The target is the protein annotated as MetA-pathway of phenol degradation, from Marinospirillum.

Target sequence: MKLKKALAPLALAAAVALPMQASAMTHSISTDLVRLVDNNMDGGMFNLYWQGSLSRTTAIRAGYSTGDDLSILDVTFKGYVDRYHQGAFYEAGLTWWDGANDDDIGFMAALGYERTLAKHIVAGGSVQMVAGVDEQVAGVAETPFFMPSLFVTFAF

Starting binder sequence: QDFLFSEGGFRFFFYLFFGYDYDYDYDYADLNDPDDYQAAYNVIKEMIDILKEMLEEGDFSDKEAFYFEAFIEFLEGILEQMAQ

Co-folded model of the target and the binder:
């Protein structure tokens, strides 16, 4: 059980790696400032997200966060209302939470807004919802729960 | 401390919502080009196939399997929309 669950993040990472071979793809790297500095997020979590474009309005996004006793892997589909890296967006996908004593897999959804501010620089925010992750693993009172996000992104 | 309410935080949010639009041309598949369409389709299809393989080979609980199935169904819906 634990070994097979530990292999799931590697398989999801492999699924994300295939989009990196597309010739017409923008790659973006982000960090979530709320996860980074919020003490209620396991004392603050280092995090890094990759996003690869699929069309003018769609992308695949994957990220890893790690703190004192908790690590999180997210793999989502991201869609824009108007255009890539500009305006309102949504995300939907899987989230894997690996806590001190146990781990769990659930669903992640988000609604947000971002803008391209300069060449290569994007910034935005979202409200993330997590469902299906055991409350003791996530360290929350109940599920589903919501987390704010503020992020800075470098697109290349 | 509280970056969101600092001077830097205020300038960040003001620039985000009231700053000028920087028109930057990002690379992405042109879904009207058959080769680009096929490449984007194949990425999502491969992701679906890998998720299904993980579900078949993994020893996931019924709850975990439900979320895998939900995401697979969502992605299959995206492929169906692309095919229109």
């Amino acid at each position: 059980m634990k070994l097979k669950k530990a292999l799931a993040p590697l398989a999801l990472a492999a699924a994300v790696a295939l989009p990196m071979q597309a010739s017409a793809m923008t790659h973006s790297i982000s960090t979530d400032l709320v996860r980074l500095v919020d003490n209620n997020m396991d004392g603050g979590m280092f995090n890094l997200y990759w996003q690869g474009s699929l069309s003018r309005t769609t992308a695949i996004r994957a990220g890893y966060s790690t703190g004192d006793d908790l690590s999180i892997l997210d793999v989502t589909f991201k869609g824009y209302v108007d255009r890539y890296h500009q305006g309102a967006f949504y995300e939907a996908g899987l989230t894997w939470w690996d806590g001190a004593n146990d781990d769990d897999i659930g669903f992640m959804a988000a609604l947000g807004y971002e803008r391209t501010l300069a060449k290569h620089i994007v910034a935005g925010g979202s409200v993330q919802m997590v469902a299906g992750v055991d409350e003791q693993v996530a360290g929350v009172a109940e599920t589903p729960f919501f987390m704010p996000s503020l992020f800075v992104t470098f697109a290349f | 401390q509280d970056f969101l309410f600092s001077e830097g935080g205020f300038r960040f949010f003001f620039y985000l919502f009231f700053g000028y639009d920087y028109d930057y041309d990002y690379d992405y598949a042109d879904l009207n080009d058959p080769d680009d369409y096929q490449a984007a389709y194949n990425v999502i299809k491969e992701m679906i196939d890998i998720l299904k393989e993980m579900l078949e080979e993994g020893d996931f609980s019924d709850k975990e399997a439900f979320y895998f199935e939900a995401f697979i169904e969502f992605l299959e819906g995206i492929l169906e929309q692309m095919a229109q």

All structures and mutation effects described here are computed predictions, not measurements.

## Mutant 1

L16F/Y24I/E64Q reduces predicted binding relative to the starting design, which remains the baseline. Originally, binder Leu16 lies against target Arg115 and Gly124, Tyr24 meets target Lys119, and Glu64 forms a salt bridge with target Lys5. The mutant cannot be placed reliably on the target, so its contacts offer no explanation.

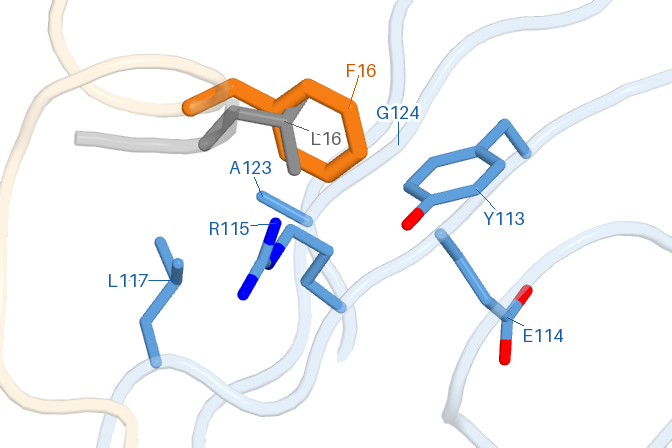
L16F, with the old side chain gray, the new one orange and target residues, including Arg115, Leu117 and Gly124, blue. Dashes in these pictures mark polar contacts in a single prediction; some don't hold up in repeat predictions, and the text doesn't count them.

## Mutant 2

Y22D/V43I/E46Q leaves predicted binding essentially unchanged and is not kept. Binder position 22 trades aromatic packing along target residues 116–119 for a salt bridge with target Arg83. Ile43 reaches target Val16 and Met20, while Gln46 loses target Leu18. Gains and losses may cancel.

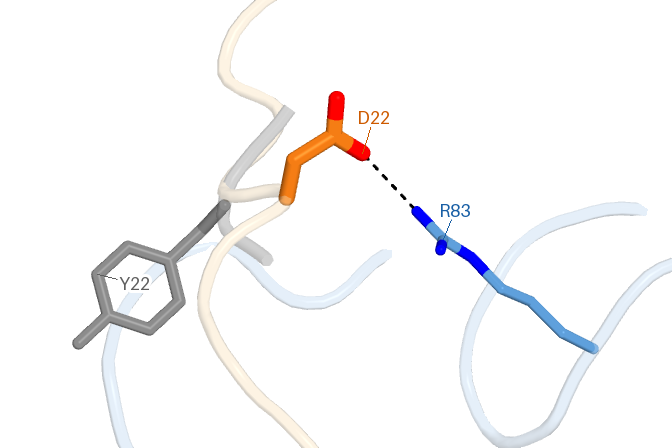
Y22D near target Arg83, with the old binder overlaid on the new pose.

## Mutant 3

D25E is computed to be neutral, and the baseline stays. Neither acid makes a lasting target contact from this binder loop position, so an extra methylene probably has little to act on.

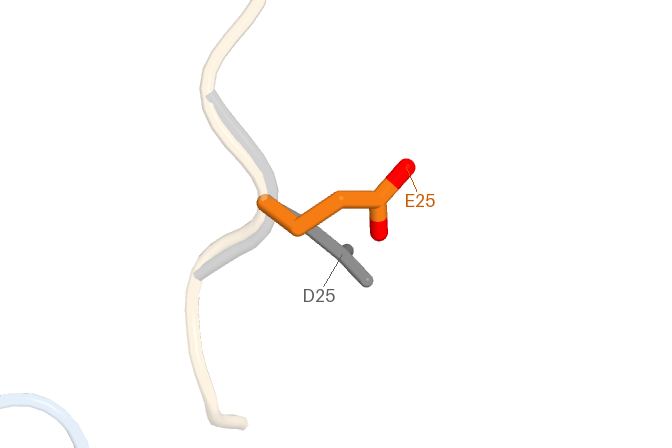
D25E, with no target residue near enough to draw.

## Mutant 4

The predicted effect of G19N/Y22D/Q81R is negligible, so it is set aside. Binder Asp22 again pairs with target Arg83, but Asn19 loses glycine's backbone hydrogen bond to target Arg115, and binder Asp21 loses its salt bridge to that arginine. Position 81 makes no stable contact. One set of polar interactions seems to replace another.

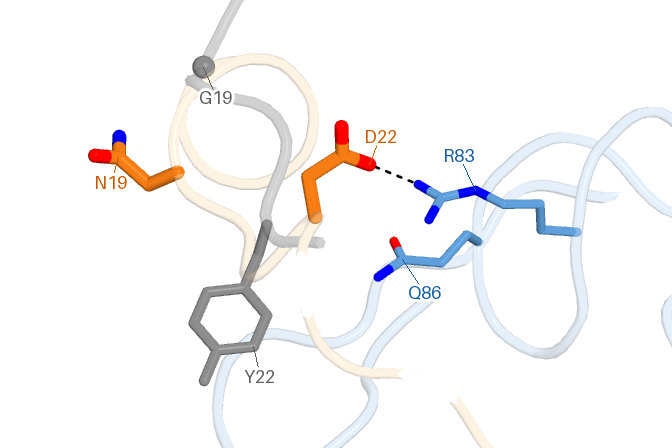
Y22D and G19N with target Arg83 and Gln86, the old binder overlaid on the new pose.

## Mutant 5

A40V/V43I/F74H is favored by the calculation and becomes the baseline. Binder Val40 packs against target Leu54, which alanine only grazed, and Ile43 moves to target Val16 and Met20. His74 keeps a ring against target Phe77 and adds a hydrogen bond to target Tyr90, which phenylalanine's side chain cannot make. Both the fuller packing and the bond may contribute.

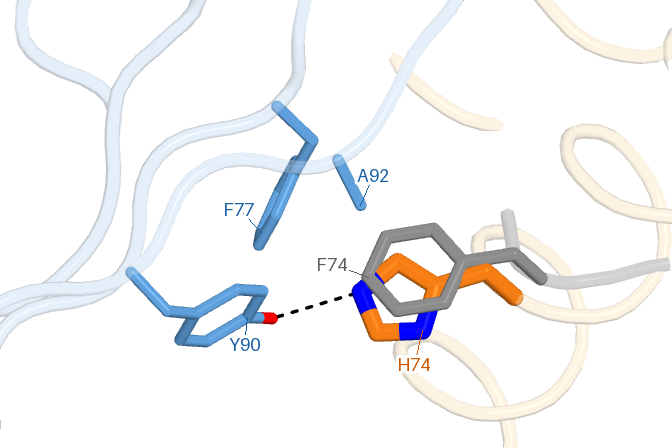
F74H beside target Phe77, Tyr90 and Ala92.

## Mutant 6

Y24I/A29T/I43K is strongly disfavored by the calculation and is dropped. In the baseline, binder Tyr24 touches target Lys119, Ala29 pairs with the backbone of target Leu54, and Ile43 rests on target Val16 and Met20. A charge on that nonpolar patch could be costly, but the mutant yields no dependable complex in which to check this.

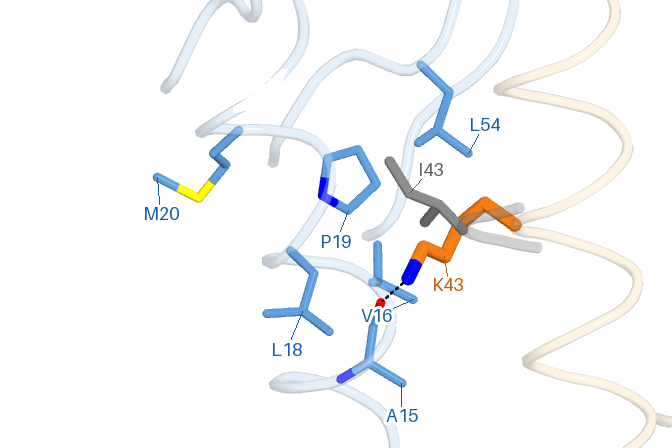
I43K among target Val16, Pro19, Met20 and Leu54.

## Mutant 7

With A29P/I43V/I50K, predicted binding is improved, giving a new baseline. Binder Pro29 exchanges a backbone hydrogen bond with target Leu54 for packing against it, and the restored Val43 meets target Leu54 and Ile60. Lys50 only brushes target Leu12, where isoleucine had packed. Elsewhere, binder Asp36, Ile44 and Met47 gain contacts with target Ser23, Phe77 and Val75 respectively, suggesting that the binder's second helix sits better as a whole.

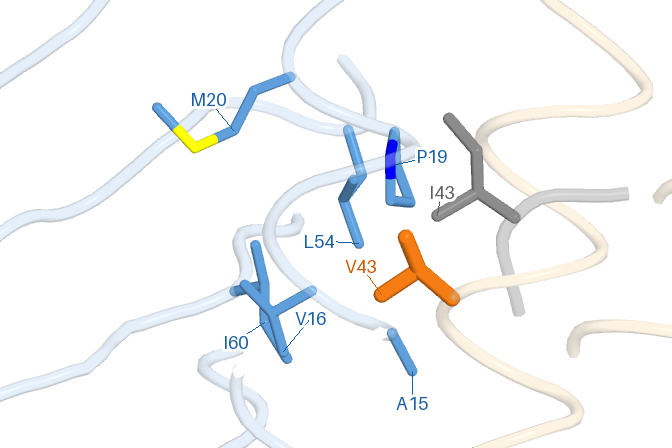
I43V near target Val16, Leu54 and Ile60.

## Mutant 8

Y26R/F60Y/E64Q has a large negative predicted effect and is discarded. Binder Tyr26 had contacted target Thr26, Tyr84, His85 and Ala155 and hydrogen-bonded to target Thr116; arginine retains only His85. The binder shifts, with Tyr60 reaching target Ile105 and Gln64 bonding to target Asp104. Losing the well-surrounded ring is a plausible cause, though it is not tested alone.

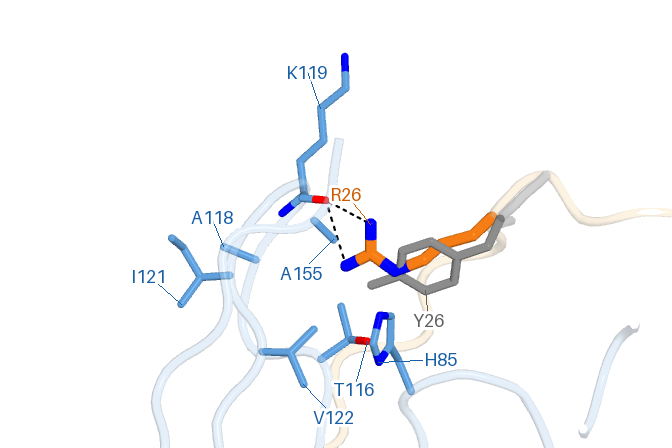
Y26R with target His85, Thr116 and Ala155.

## Mutant 9

L75N sharply reduces predicted binding, so leucine stays. Binder Leu75 presses on target Phe77, whereas asparagine hardly reaches it, and binder Ile44 loses the same ring. This aromatic surface appears to need a hydrophobic partner, as an amide would shed water there without gaining hydrogen bonds.

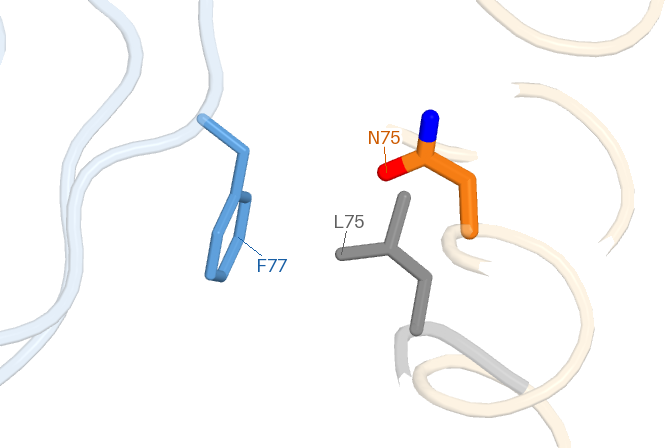
L75N beside target Phe77.

## Mutant 10

Y22W is computed to be unfavorable and is not adopted. Binder Tyr22 runs along target residues 116–119, pairing backbones with Thr116. Tryptophan bonds to the backbone of target Leu117 but loses that pairing and the contact with target Lys119. Since the Y22D mutants gave up packing here without a net penalty, the trouble may be accommodating the larger ring.

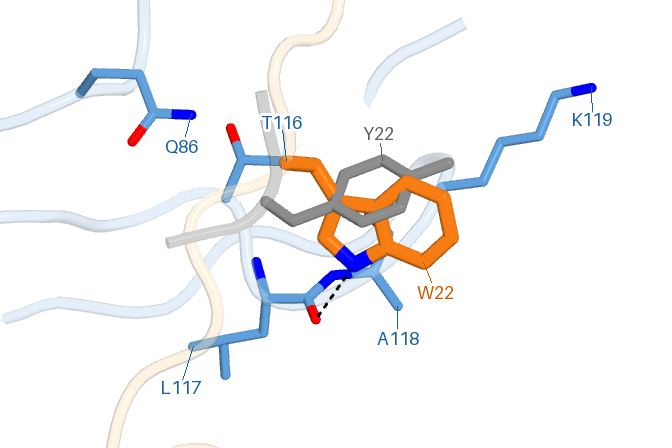
Y22W alongside target Thr116, Leu117, Ala118 and Lys119.

## Mutant 11

F68I greatly improves predicted binding and is carried into the baseline. Both side chains contact target Phe107, so the local contact does not explain the gain. However, binder Lys50, Leu51 and Met54 now reach target Leu94, Gly93 and Gly106 respectively. The smaller residue may let the neighboring helix settle onto the target's strands, although a few contacts elsewhere are lost.

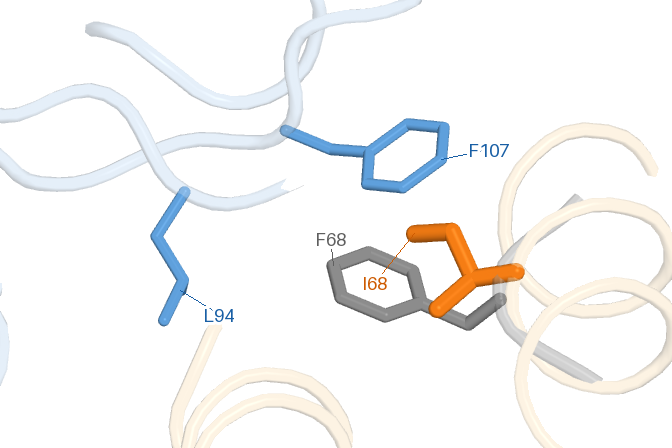
F68I next to target Leu94 and Phe107.

## Mutant 12

For D36L the predicted effect is negative, and the baseline holds. Binder Asp36 hydrogen-bonds to target Ser23; leucine's side chain cannot, and leans on target Ala24 instead. The polar interaction seems worth more than this small nonpolar contact.

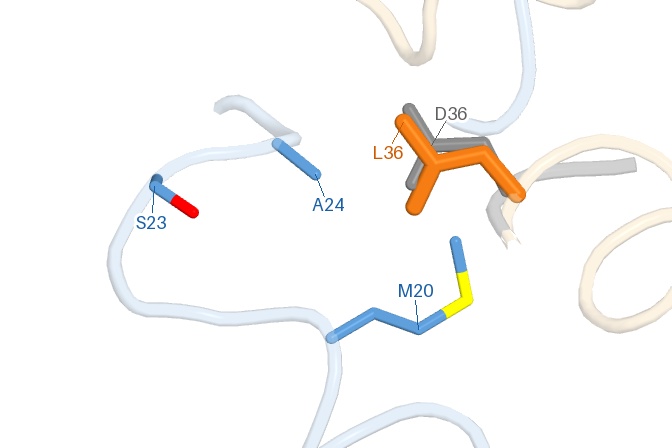
D36L near target Met20, Ser23 and Ala24.

## Mutant 13

D27P/N32D/M47L is computed to be highly unfavorable and is left behind. Binder Pro27 preserves the backbone bonds to target Thr26 and Ser53, and position 32 has no lasting contact either way. The clearest loss is at binder position 47, where flexible methionine spanned target Leu12, Val75, Thr76 and Gly93. Leucine keeps only Leu12, hinting that reach matters as well as hydrophobicity.

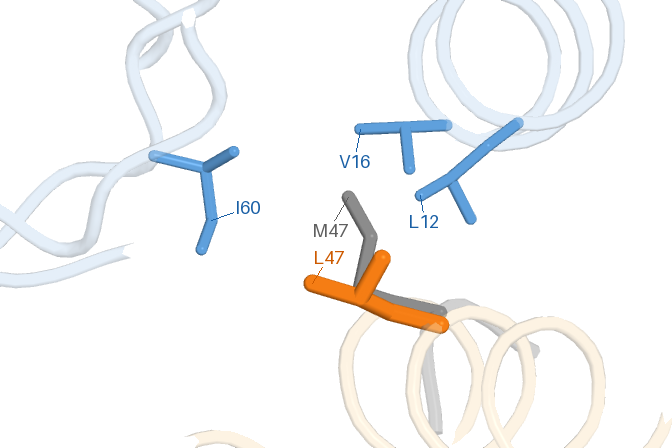
M47L with target Leu12, Val16 and Ile60, the old binder overlaid on the new pose.

## Mutant 14

With Y26W/H74M/L75T, predicted binding is much reduced, and the baseline is retained. Binder Trp26 touches more of the target than tyrosine did, but Met74 loses the hydrogen bond to target Tyr90, Thr75 offers target Phe77 a smaller, more polar partner, and the binder moves. The change at 75 echoes L75N, though its share of the loss is unknown.

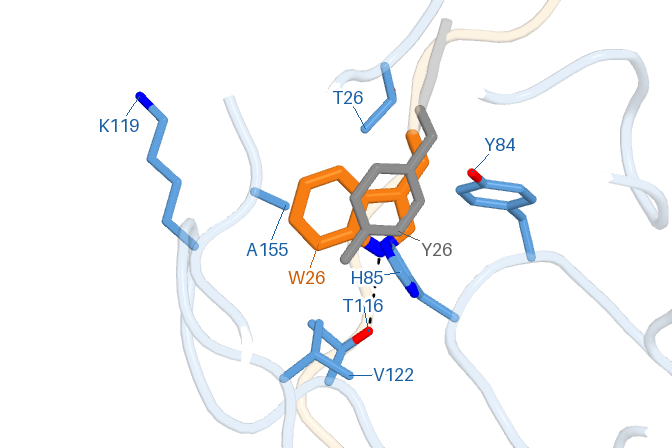
Y26W among target Thr26, Tyr84, His85 and Thr116.

## Mutant 15

L4V/A39E/E53P is heavily disfavored by the calculation and goes no further. Binder Val4 gains target Val34 and Pro148, while position 39 swaps packing against target Pro19 for a bond to the backbone of target Ser23. Position 53 has no stable contact, but proline lacks the amide hydrogen a helix needs, which could account for the binder's altered placement.

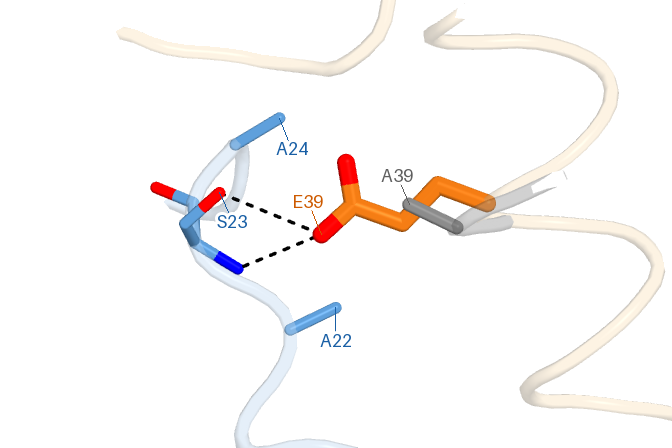
A39E by target Ala22, Ser23 and Ala24, with the old binder overlaid on the new pose.

## Mutant 16

F12L/Y22F/V43T has a negative predicted effect and is not kept. Binder position 12 moves from target Ala123 to Leu150. Phe22 keeps tyrosine's packing but not its backbone bond to target Thr116. Thr43 leaves target Val16, Leu54 and Ile60 for Pro19 and Met20, perhaps because its hydroxyl suits that aliphatic cluster poorly.

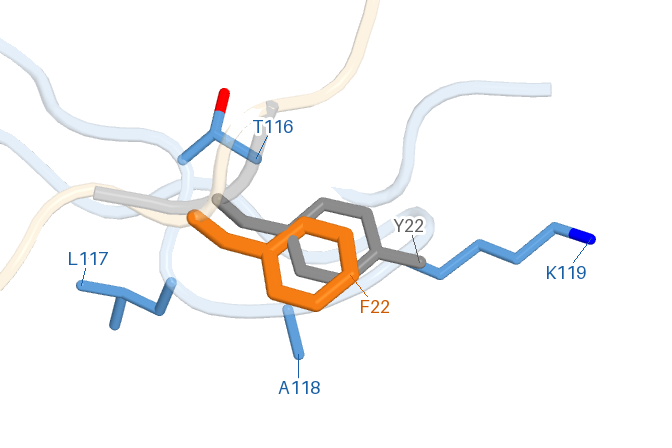
Y22F alongside target Thr116, Leu117, Ala118 and Lys119.

## Mutant 17

D21E/I44T/E57P is computed to be very unfavorable, leaving the baseline in place. Binder Glu21 keeps the salt bridge with target Arg115 but loses the bond to target Gln86, and Thr44 lets go of target Phe77. Pro57 has no persistent contact, yet may distort its helix. The binder shifts, and any of the three could be responsible.

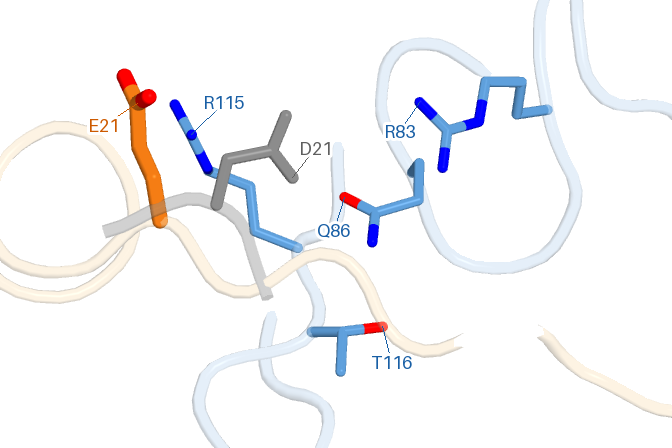
D21E with target Arg83, Gln86, Arg115 and Thr116.

## Mutant 18

Y20Q/A39Y/M47N greatly reduces predicted binding and is not adopted. Binder position 20 remains peripheral, and Tyr39 adds a bond to the backbone of target Pro19. Asn47 loses all of methionine's packing as the binder repositions. This fits a need for a long nonpolar residue at 47, although added bulk at 39 may also matter.

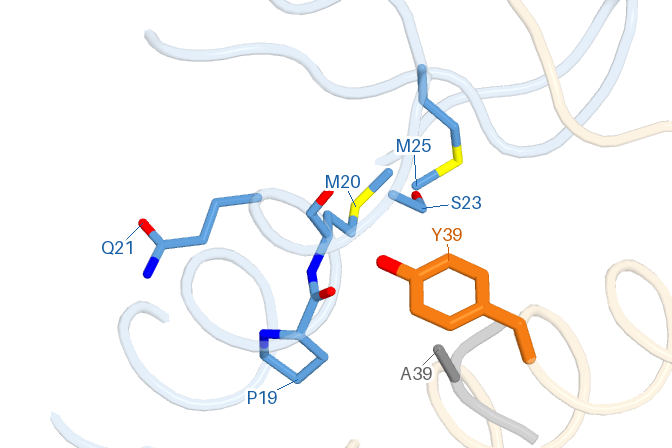
A39Y near target Pro19, Met20 and Met25.

## What this target asks of a binder

The best design is mutant 11, which carries A29P/A40V/I50K/F68I/F74H and is predicted to bind far better than the start, with a confidently modelled interface.

Final binder sequence: QDFLFSEGGFRFFFYLFFGYDYDYDYDYPDLNDPDDYQAVYNVIKEMIDKLKEMLEEGDFSDKEAFYIEAFIEHLEGILEQMAQ

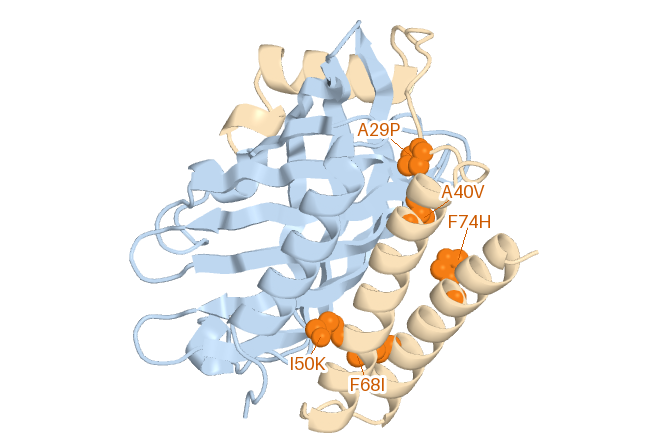
The whole final complex, with the target pale blue, the binder pale orange and side chains that differ from the start as orange spheres.

The predictions favor a closely fitted hydrophobic face on the binder's second and third helices. Single mutations give the firmest evidence: leucine over asparagine at 75 against target Phe77, and isoleucine over the bulkier phenylalanine at 68 against target Phe107. Combined mutations suggest, less directly, valine at 40 and 43 near target Leu54, isoleucine at 44 against target Phe77, and a long, flexible methionine at 47.

Around this face, the predictions favor specific polar partners: binder Asp36 with target Ser23 and, more tentatively, binder His74 with target Tyr90 and binder Asp21 with target Arg115 and Gln86. In the binder's loop, Pro29 covers target Leu54, and Tyr26 supplies a ring beside target Tyr84 and His85. Tyrosine is preferred to tryptophan at binder position 22, although aspartate is tolerated there in combination.

The calculations argue against polar residues at binder positions 43, 44, 47 and 75, and against proline at 53 or 57 in the second helix, though only position 75 is tested alone. They also caution against adding bulk for its own sake, since a side chain can gain contacts while the design as a whole loses predicted binding.